Editing a minibinder against a Lachnospiraceae HAD family hydrolase

The target was a HAD family hydrolase from Lachnospiraceae, possibly just one domain of the protein.

Target sequence: MDIKGILFDKDGTLIEFHSFWVQAAKRVVPEFLAENQISPDQEHVDVVMEAMGVFGDDIDPNGALAYKSNKEIAEEITEALASKGIYIDSRKAQEQIVRLFEKIVTDSQMQFQTFTDLPELFQQLKKRQIRIGIATTDTIASTRHCLRKLQIEDLIDYVGADDGVARPKPDPDMFETFCKAYGLEPEEVAVVGDTYNDMRFAKNCKGKAVGVLSGVSRKEDFQDLADVVLPSVADIFSILDQGEEKEECSEWQRSL

The site combined aromatic and aliphatic side chains on target helices, including F17, F20, W21, I73, F101 and V105, with loops bearing the acidic D9, D11, D138 and D194. A 63-residue minibinder was modelled against it through two helices.

Starting binder sequence: SSRRREIELRNAAFMLRIAESALSRLEEKAAANGEGDAGMSPENLDKALFLRSFIRMLERFLQ

Predicted complex (target, then binder):
Amino acid sequence: MDIKGILFDKDGTLIEFHSFWVQAAKRVVPEFLAENQISPDQEHVDVVMEAMGVFGDDIDPNGALAYKSNKEIAEEITEALASKGIYIDSRKAQEQIVRLFEKIVTDSQMQFQTFTDLPELFQQLKKRQIRIGIATTDTIASTRHCLRKLQIEDLIDYVGADDGVARPKPDPDMFETFCKAYGLEPEEVAVVGDTYNDMRFAKNCKGKAVGVLSGVSRKEDFQDLADVVLPSVADIFSILDQGEEKEECSEWQRSL
Amino acid sequence: SSRRREIELRNAAFMLRIAESALSRLEEKAAANGEGDAGMSPENLDKALFLRSFIRMLERFLQ
């Protein structure tokens, strides 16, 4: 099946939050150390970053820890520093960490993070004559703000968002509007998203359901609805190139 | 893996509390100046729109 249109979800599909938390922590921790007259050398930074849950690819056993309060996070930080002979009042640390994170998340230097170079990705899709749409449950104002900040708004053919008129996914409204605007058959359109609801949306509309693992879902969360599962949108060409490679290989995509 | 997922859930919950507090402060200031987003400076509106997107992503992750 040749894909001639793609509807992307925004949150967890085009933009991500995991590296945002790491980005914020990397700015907060040196300031936290400085406020406590602690040298922000790599050893001290690593102690605090790890206590806050910032690790490399290494995995430690941790039991089934639930969500932690601000108090508990501060206690982990102060206990980790105490193991290095550094003693800070836990309540003071809690106040400092909360205030510093609030400062950083409102700093205009914080930016949306993406899984790939989206302007380049979308330019390559357009070279293949593929129509590009957004279908999101976010508001139209927030959606257009994000697309402008990412410098991709002028590359997108259709923006489906909450504007008080469009019916939200999994209702077929946005999908059908996209198809009508660009003369697309449902079977020519892939829906790319990070949630089970995106897969339902694709199936309700008889489009191709493409799940990504970059957001909130694991592969099993898609159950039987995803036709294809990708690590992220960076891998989107794998489903396009397969369609171009072989006309007789009919089982390769629909039977995943 | 499971451990990485649990850490991500914890960090997401923390960041959600932080982002909601920061957004609430911007919205309270806007209420004093006028109604909703119209009561925000362009700089504060940019921050509020960013925070709303961020909060939505965190809420979806934590469901």
């Amino acid at each position: 099946m040749d894909i001639k249109g793609i509807l992307f979800d925004k949150d967890g599909t085009l933009i991500e939050f995991h590296s945002f938390w790491v980005q914020a922590a990397k700015r907060v921790v040196p300031e936290f150390l400085a406020e406590n007259q602690i040298s922000p050398d790599q050893e001290h930074v690593d102690v605090v970053m790890e206590a806050m849950g910032v690790f490399g690819d290494d995995i430690d056993p941790n039991g089934a820890l639930a969500y932690k309060s601000n108090k508990e996070i501060a206690e982990e930080i102060t206990e980790a520093l105490a193991s290095k002979g550094i003693y800070i009042d836990s309540r003071k640390a809690q106040e400092q960490i909360v205030r510093l994170f609030e400062k950083i998340v409102t700093d205009s230097q914080m930016q949306f993070q993406t899984f790939t170079d989206l302007p380049e990705l979308f330019q390559q899709l357009k070279k293949r004559q593929i129509r590009i749409g957004i279908a999101t449950t976010d508001t139209i104002a927030s959606t257009r703000h994000c697309l402008r900040k990412l410098q991709i708004e002028d590359l997108i053919d259709y923006v489906g968002a909450d504007d008080g008129v469009a019916r939200p996914k999994p209702d077929p409204d946005m999908f059908e509007t996209f198809c009508k605007a660009y003369g697309l058959e449902p079977e020519e359109v892939a829906v790319v998203g990070d949630t089970y609801n995106d897969m339902r949306f694709a199936k309700n509309c008889k489009g191709k359901a493409v799940g990504v693992l970059s957001g909130v879902s694991r592969k099993e969360d898609f159950q039987d609805l995803a036709d294809v599962v990708l690590p992220s949108v960076a891998d989107i060409f794998s489903i396009l190139d397969q369609g171009e490679e072989k006309e007789e290989c009919s089982e390769w995509q629909r039977s995943l | 893996s499971s451990r990485r997922r649990e850490i991500e859930l914890r960090n997401a919950a923390f960041m959600l509390r932080i982002a909601e507090s920061a957004l609430s402060r911007l919205e309270e200031k806007a209420a004093a100046n006028g109604e909703g987003d119209a009561g925000m400076s362009p700089e504060n509106l940019d921050k509020a729109l960013f925070l709303r997107s961020f909060i939505r992503m965190l809420e979806r992750f934590l469901q």

Nothing was measured in a laboratory: every structure and outcome was a computer prediction. Each mutant was built on the best design so far, called the working design, and compared with it.

1. N11R replaced a first-helix asparagine that lay against target W21 and hydrogen-bonded to the backbone of target G53. With N11R installed, the binder was predicted to be inferior. No reliable bound arrangement emerged, so the arginine's contacts were unknown. A long, charged side chain may have suited this spot less well than a compact amide.

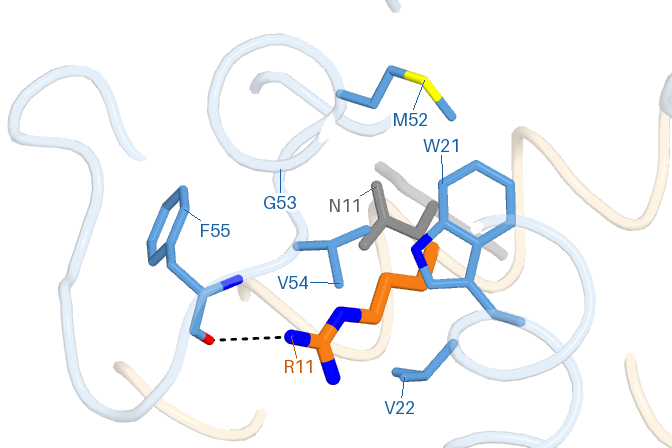
The N11R edit near target W21, M52 and G53, with the old side chain in gray, the new one in orange and target residues in blue. These views use one predicted model apiece and draw its polar contacts as dashes; the text goes by what most predictions agree on, which may be fewer bonds.

2. I18P changed a first-helix isoleucine nestled among target V98, F101, E102 and V105. Introducing it decreased the predicted affinity, and the binder could not be placed with confidence. Proline lacks the backbone NH that a helix needs, so it probably distorted the helix as well as removing hydrophobic bulk.

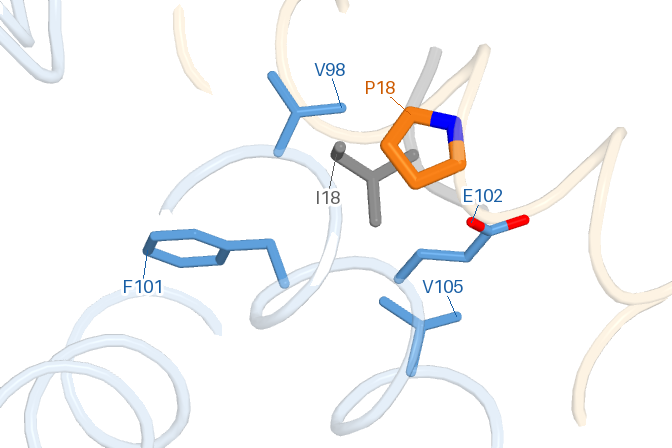
The I18P edit with target V98, F101, E102 and V105.

3. L51K altered a second-helix leucine that rested on target V105. Set against the working design, this mutant's predicted binding was far inferior, with no dependable model of the complex. Burying a charge is costly, and lysine was probably a poor partner for the nonpolar valine.

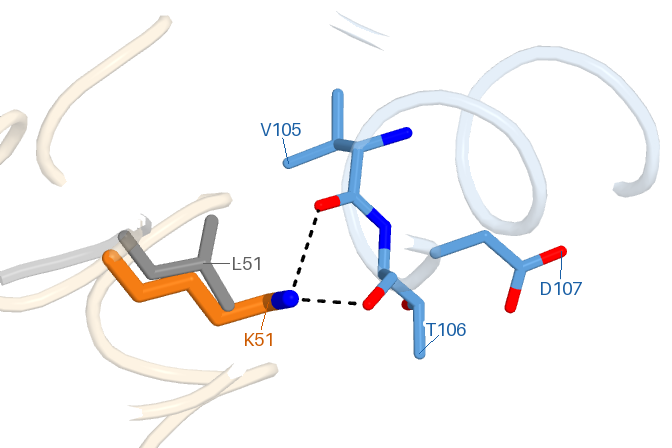
The L51K edit with target V105, T106 and D107.

4. E8A/M57L changed a first-helix glutamate touching target H18 and a second-helix methionine lying across target D11, I15, E16 and F17. As a variant of the working design, it was computed to bind about equally well and was not kept. Leucine preserved the methionine's contacts, plausibly through similar size and hydrophobicity, while alanine only grazed target F17 and H18. Binder R10 lost its salt bridge to target E76 but picked up target A66 and Y67.

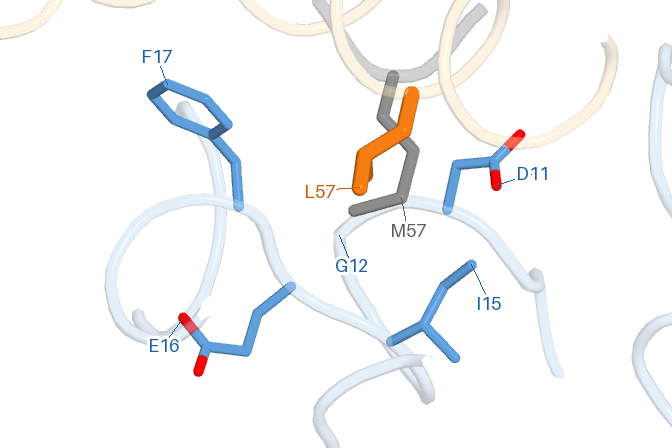
The M57L edit with target D11, I15, E16 and F17.

5. L49A shortened a second-helix leucine that met target A141 and H145. With L49A installed, the binder was expected to be inferior, and its position on the target became uncertain. Alanine favors helices, so lost nonpolar contact seemed a likelier cause than a damaged helix.

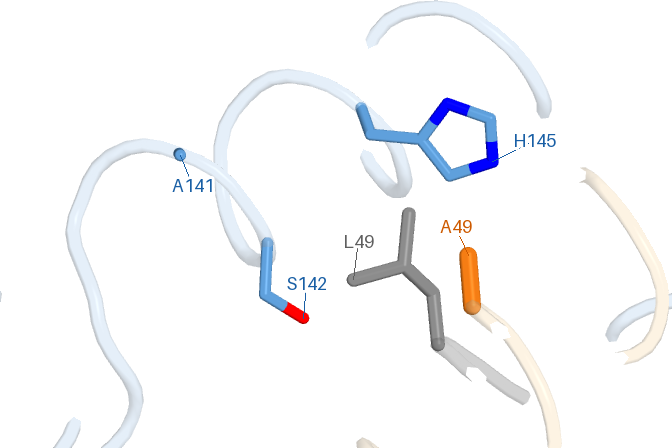
The L49A edit with target A141, S142 and H145.

6. F14Y added a hydroxyl to a first-helix ring seated among target N70, I73, I97 and F101. Introducing it lowered the modelled affinity. The tyrosine reached target W21 but left I97, and binder R10 and R17 lost their respective bonds to target E76 and N70. The largely hydrophobic pocket may have accommodated the hydroxyl only by shifting the helix.

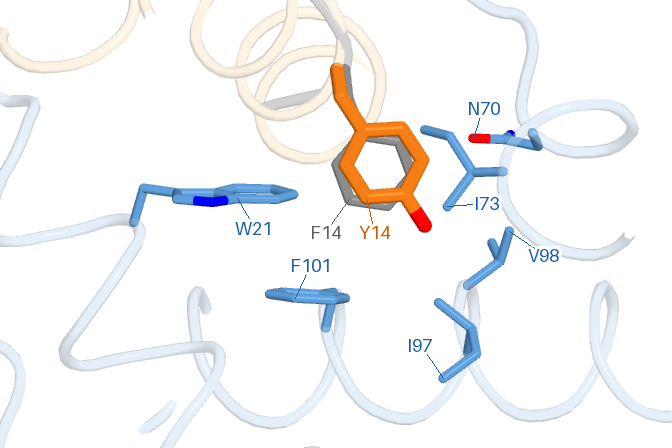
The F14Y edit with target W21, N70, I73, I97 and F101.

7. A32E/R60H changed a first-helix alanine with no lasting target contact and a second-helix arginine that formed salt bridges with target D9 and D194 and a hydrogen bond to the D11 backbone. Against the working design, its predicted binding was superior, and both edits were carried forward. Binder H60 kept the backbone bond and hydrogen-bonded to target D194, while binder E32 made no steady contact. Binder S53 also gained a bond to the target S142 backbone. The shorter histidine may have let the helix settle better, but neither edit was tested alone.

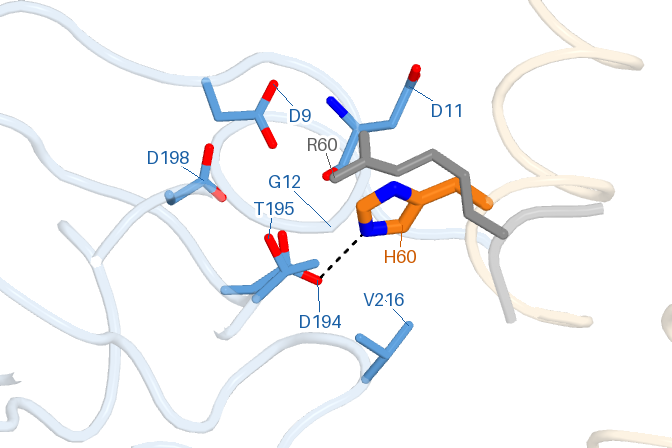
The R60H edit with target D9, D11 and D194.

8. N11R/H60K replaced the asparagine, now against target W21 and bonded to the target M52 backbone, and the histidine that bonded to target D11 and D194. This variant of the working design was predicted to be a weaker binder. Lysine restored salt bridges to target D9 and D194, while arginine touched target W21 and I59 without the backbone bond. Because N11R had already fared poorly alone, the decline could not be pinned on the lysine.

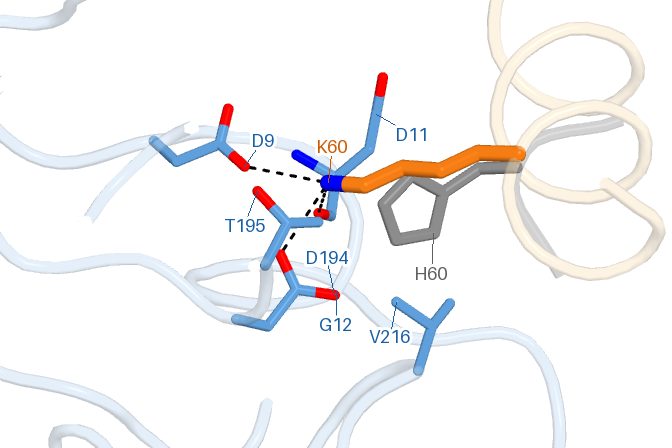
The H60K edit with target D9, D11, D194 and V216.

9. I7G/M57Y removed a first-helix side chain resting on target G53 and enlarged the methionine beside target I15, E16 and F17. With both installed, the binder was computed to be inferior. Tyrosine kept those contacts, reached target D11 and hydrogen-bonded to the target F17 backbone, whereas glycine only brushed target I59. Lost packing and glycine's tendency to loosen helices could explain the result, although the bulkier tyrosine might also have contributed.

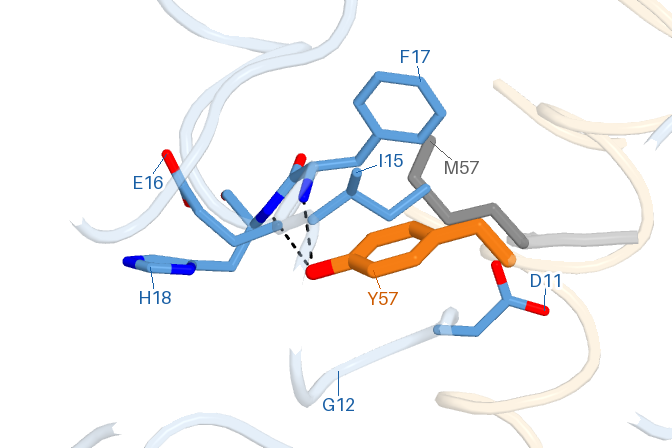
The M57Y edit with target D11, I15, E16 and F17.

10. F61I exchanged a ring near the end of the second helix, then touching target V216, for a branched aliphatic side chain. Introducing it increased the predicted affinity, and it joined the working design. The isoleucine lay against target F17 instead, and binder A13 and L62 both gained contact with target Y67. A smaller hydrophobic residue perhaps allowed both helices to sit more snugly.

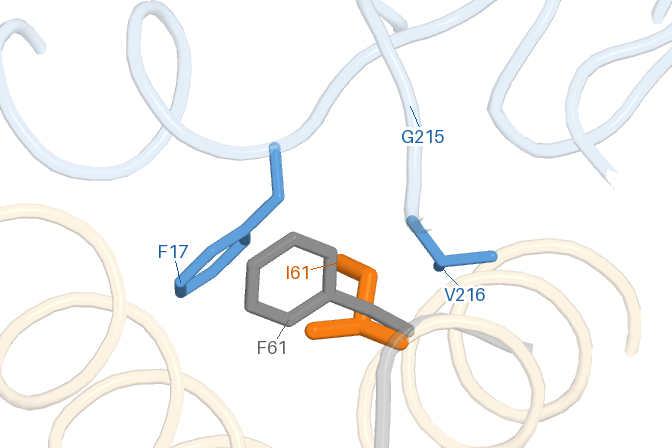
The F61I edit with target F17, G215 and V216.

11. M15Q altered a first-helix methionine surrounded by target F17, F20, W21 and F101. Compared with the working design, the mutant's modelled binding was far inferior, and no trustworthy complex was obtained. Glutamine is close to methionine in size, so the likely problem was polarity: its amide would shed water to enter an aromatic cluster offering few hydrogen-bond partners.

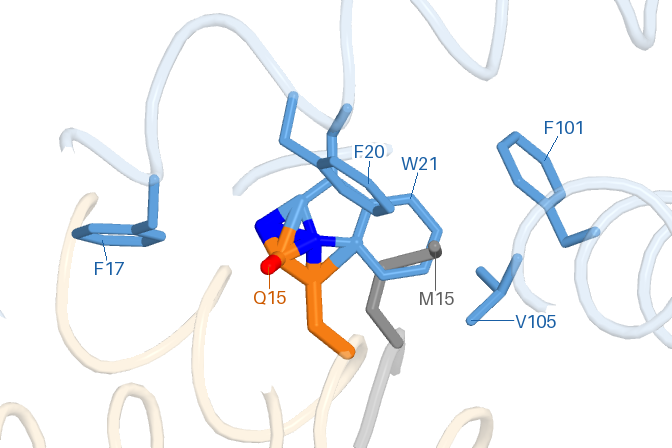
The M15Q edit with target F17, F20, W21 and F101.

12. E6R reversed the charge of a first-helix residue touching target A66. As a variant of the working design, it was expected to be an equally effective binder and was set aside. The arginine lay along target G63 and A64 instead. Neither side chain formed a salt bridge, which may explain why the sign of the charge mattered little.

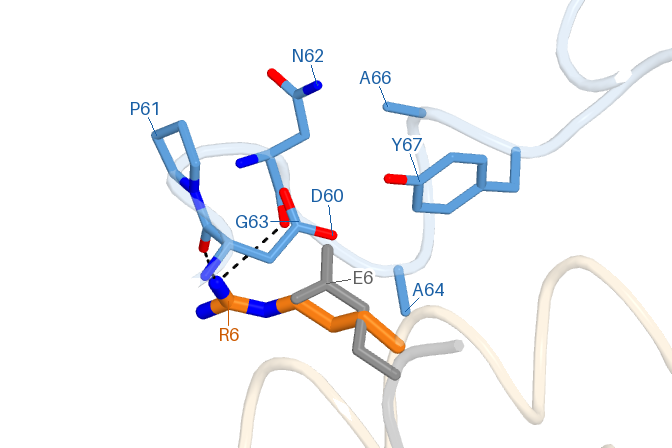
The E6R edit with target G63, A64 and A66.

13. R56S/M57L changed a second-helix arginine that touched target D138 and bonded to the target T137 backbone, along with the methionine over target D11, I15, E16 and F17. With the pair installed, the binder was predicted to be equivalent, so the working design stood. Serine stayed against target D138 and hydrogen-bonded to target D11, while leucine again reproduced the methionine's contacts. One polar bond may simply have replaced another.

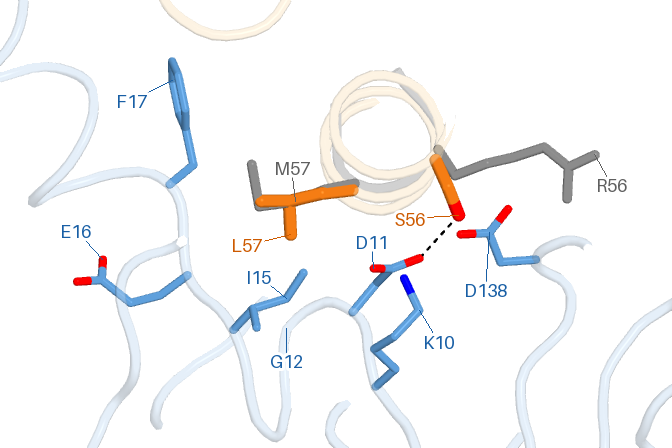
The R56S/M57L edits with target D11, I15, E16, F17 and D138.

14. R25E replaced a first-helix arginine that formed a salt bridge with target E102. Introducing it left the computed affinity essentially unchanged, and it was not adopted. The glutamate had no lasting target contact. The bridge was probably exposed to water, where ion pairs often contribute little.

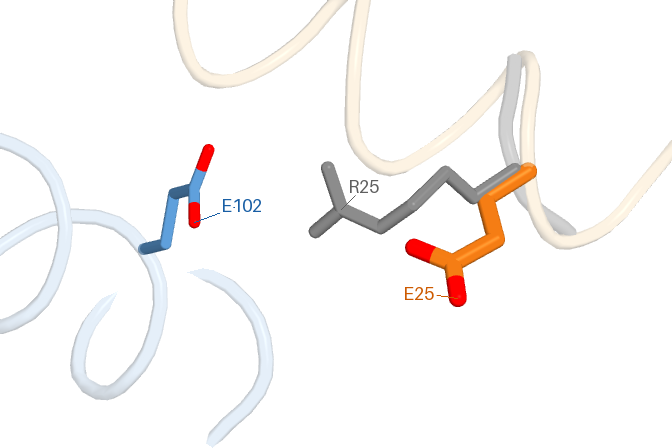
The R25E edit with target E102.

15. L9K put a lysine in place of a first-helix leucine that leaned on target L65. Set against the working design, its predicted binding was superior, and the edit was retained. The lysine only skimmed target Y67, while binder I7 gained contact with target D57 and binder E8 with target F17. A small shift of the helix was possible, but the lysine's own contacts did not explain the gain.

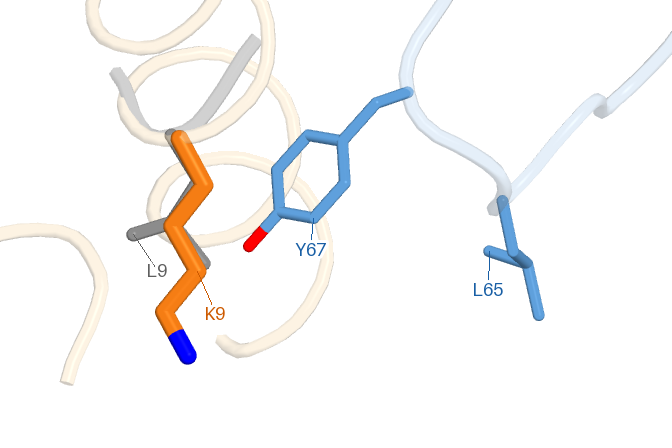
The L9K edit with target L65 and Y67.

16. F14I replaced the ring that now sat among target W21, N70, I73, I97 and F101. This variant of the working design was modelled as a far weaker binder. Isoleucine reached only target I73, and binder R3, E6 and I7 lost contacts too. Taken with F14Y, this suggested that the pocket needed both phenylalanine's reach and its nonpolar tip.

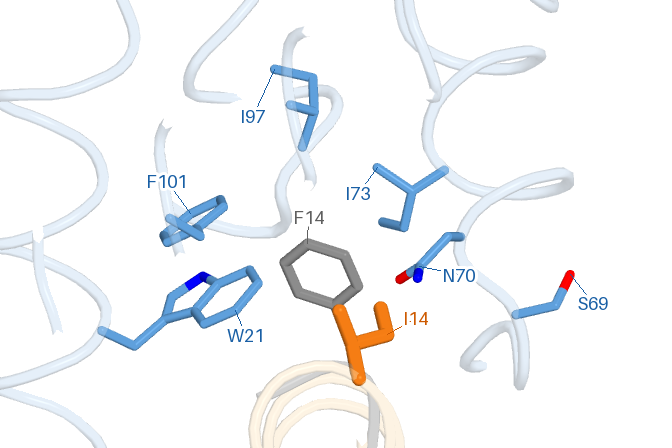
The F14I edit with target W21, N70, I73, I97 and F101.

17. N11R/E59R changed the asparagine, which touched target F17 and W21 and bonded to the target M52 backbone, and a second-helix glutamate with no steady target contact. With both installed, the binder was predicted to be inferior. Binder R11 kept the aromatic contacts and bonded to the target G53 backbone, but binder I7 lost target G53 and D57. Binder R59 found no lasting partner. Crowding by the larger residue at position 11 would fit every N11R mutant, though E59R was never isolated.

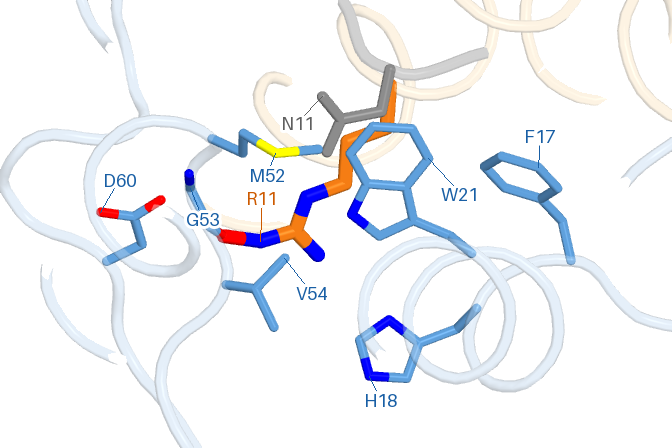
The N11R edit with target F17, W21, M52 and G53.

18. R17I replaced a first-helix arginine that lay along target S69 and hydrogen-bonded to target N70 and the K68 backbone. Introducing it sharply decreased the predicted affinity. Isoleucine scarcely reached target N70, and binder R3 and I7 lost contacts as well. A short, nonpolar side chain could not supply the hydrogen bonds that probably anchored the helix here.

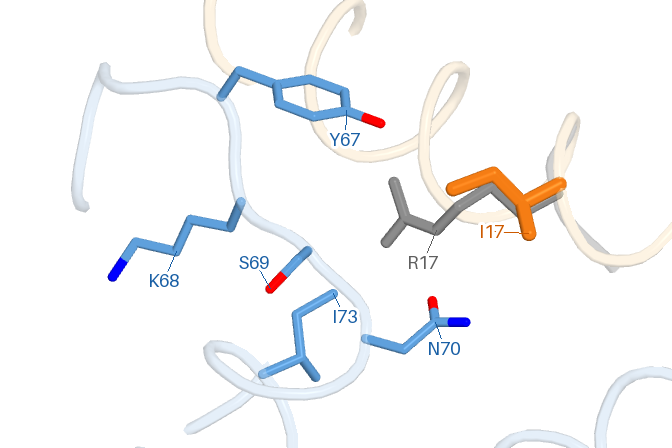
The R17I edit with target K68, S69 and N70.

The best design overall was mutant 15, carrying L9K/A32E/R60H/F61I. It was predicted to bind far better than the starting design, with a confidently modelled interface.

Final binder sequence: SSRRREIEKRNAAFMLRIAESALSRLEEKAAENGEGDAGMSPENLDKALFLRSFIRMLEHILQ

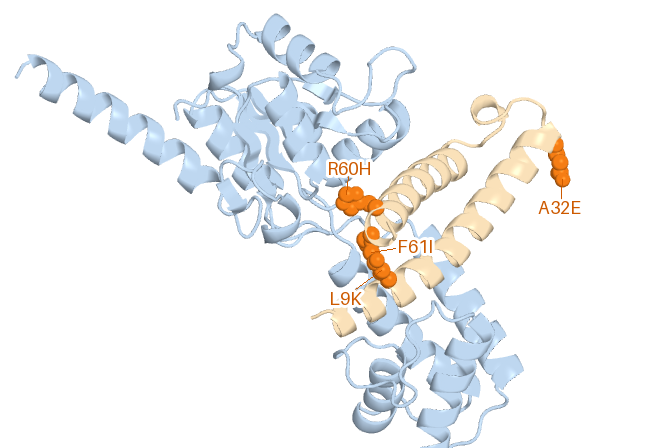
The whole final complex, with the target in pale blue, the binder in pale orange and side chains that differ from the start as orange spheres.

For this target, the predictions favored a hydrophobic core on the binder: F14 in the pocket by target I73, I97 and F101, M15 in the aromatic cluster, I18 and L51 against target V105, and L49 against target A141 and H145. Binder F50 and F54 also met target F20 and F112, but were never varied. Around that core, the predictions favored hydrogen-bond donors of the right length: a compact N11 by the target M52 backbone and a long R17 reaching target K68 and N70.

The predicted gains came with isoleucine at binder position 61, lysine at 9, and histidine at 60 paired with glutamate at 32. Binder positions 6 and 25 tolerated charge reversal, and paired edits suggested latitude at 8 and 56 and room for leucine at 57. The predictions argued against adding polarity to the core, shrinking its side chains, placing arginine at 11 or proline within the first helix, and assuming that a salt bridge must improve binding.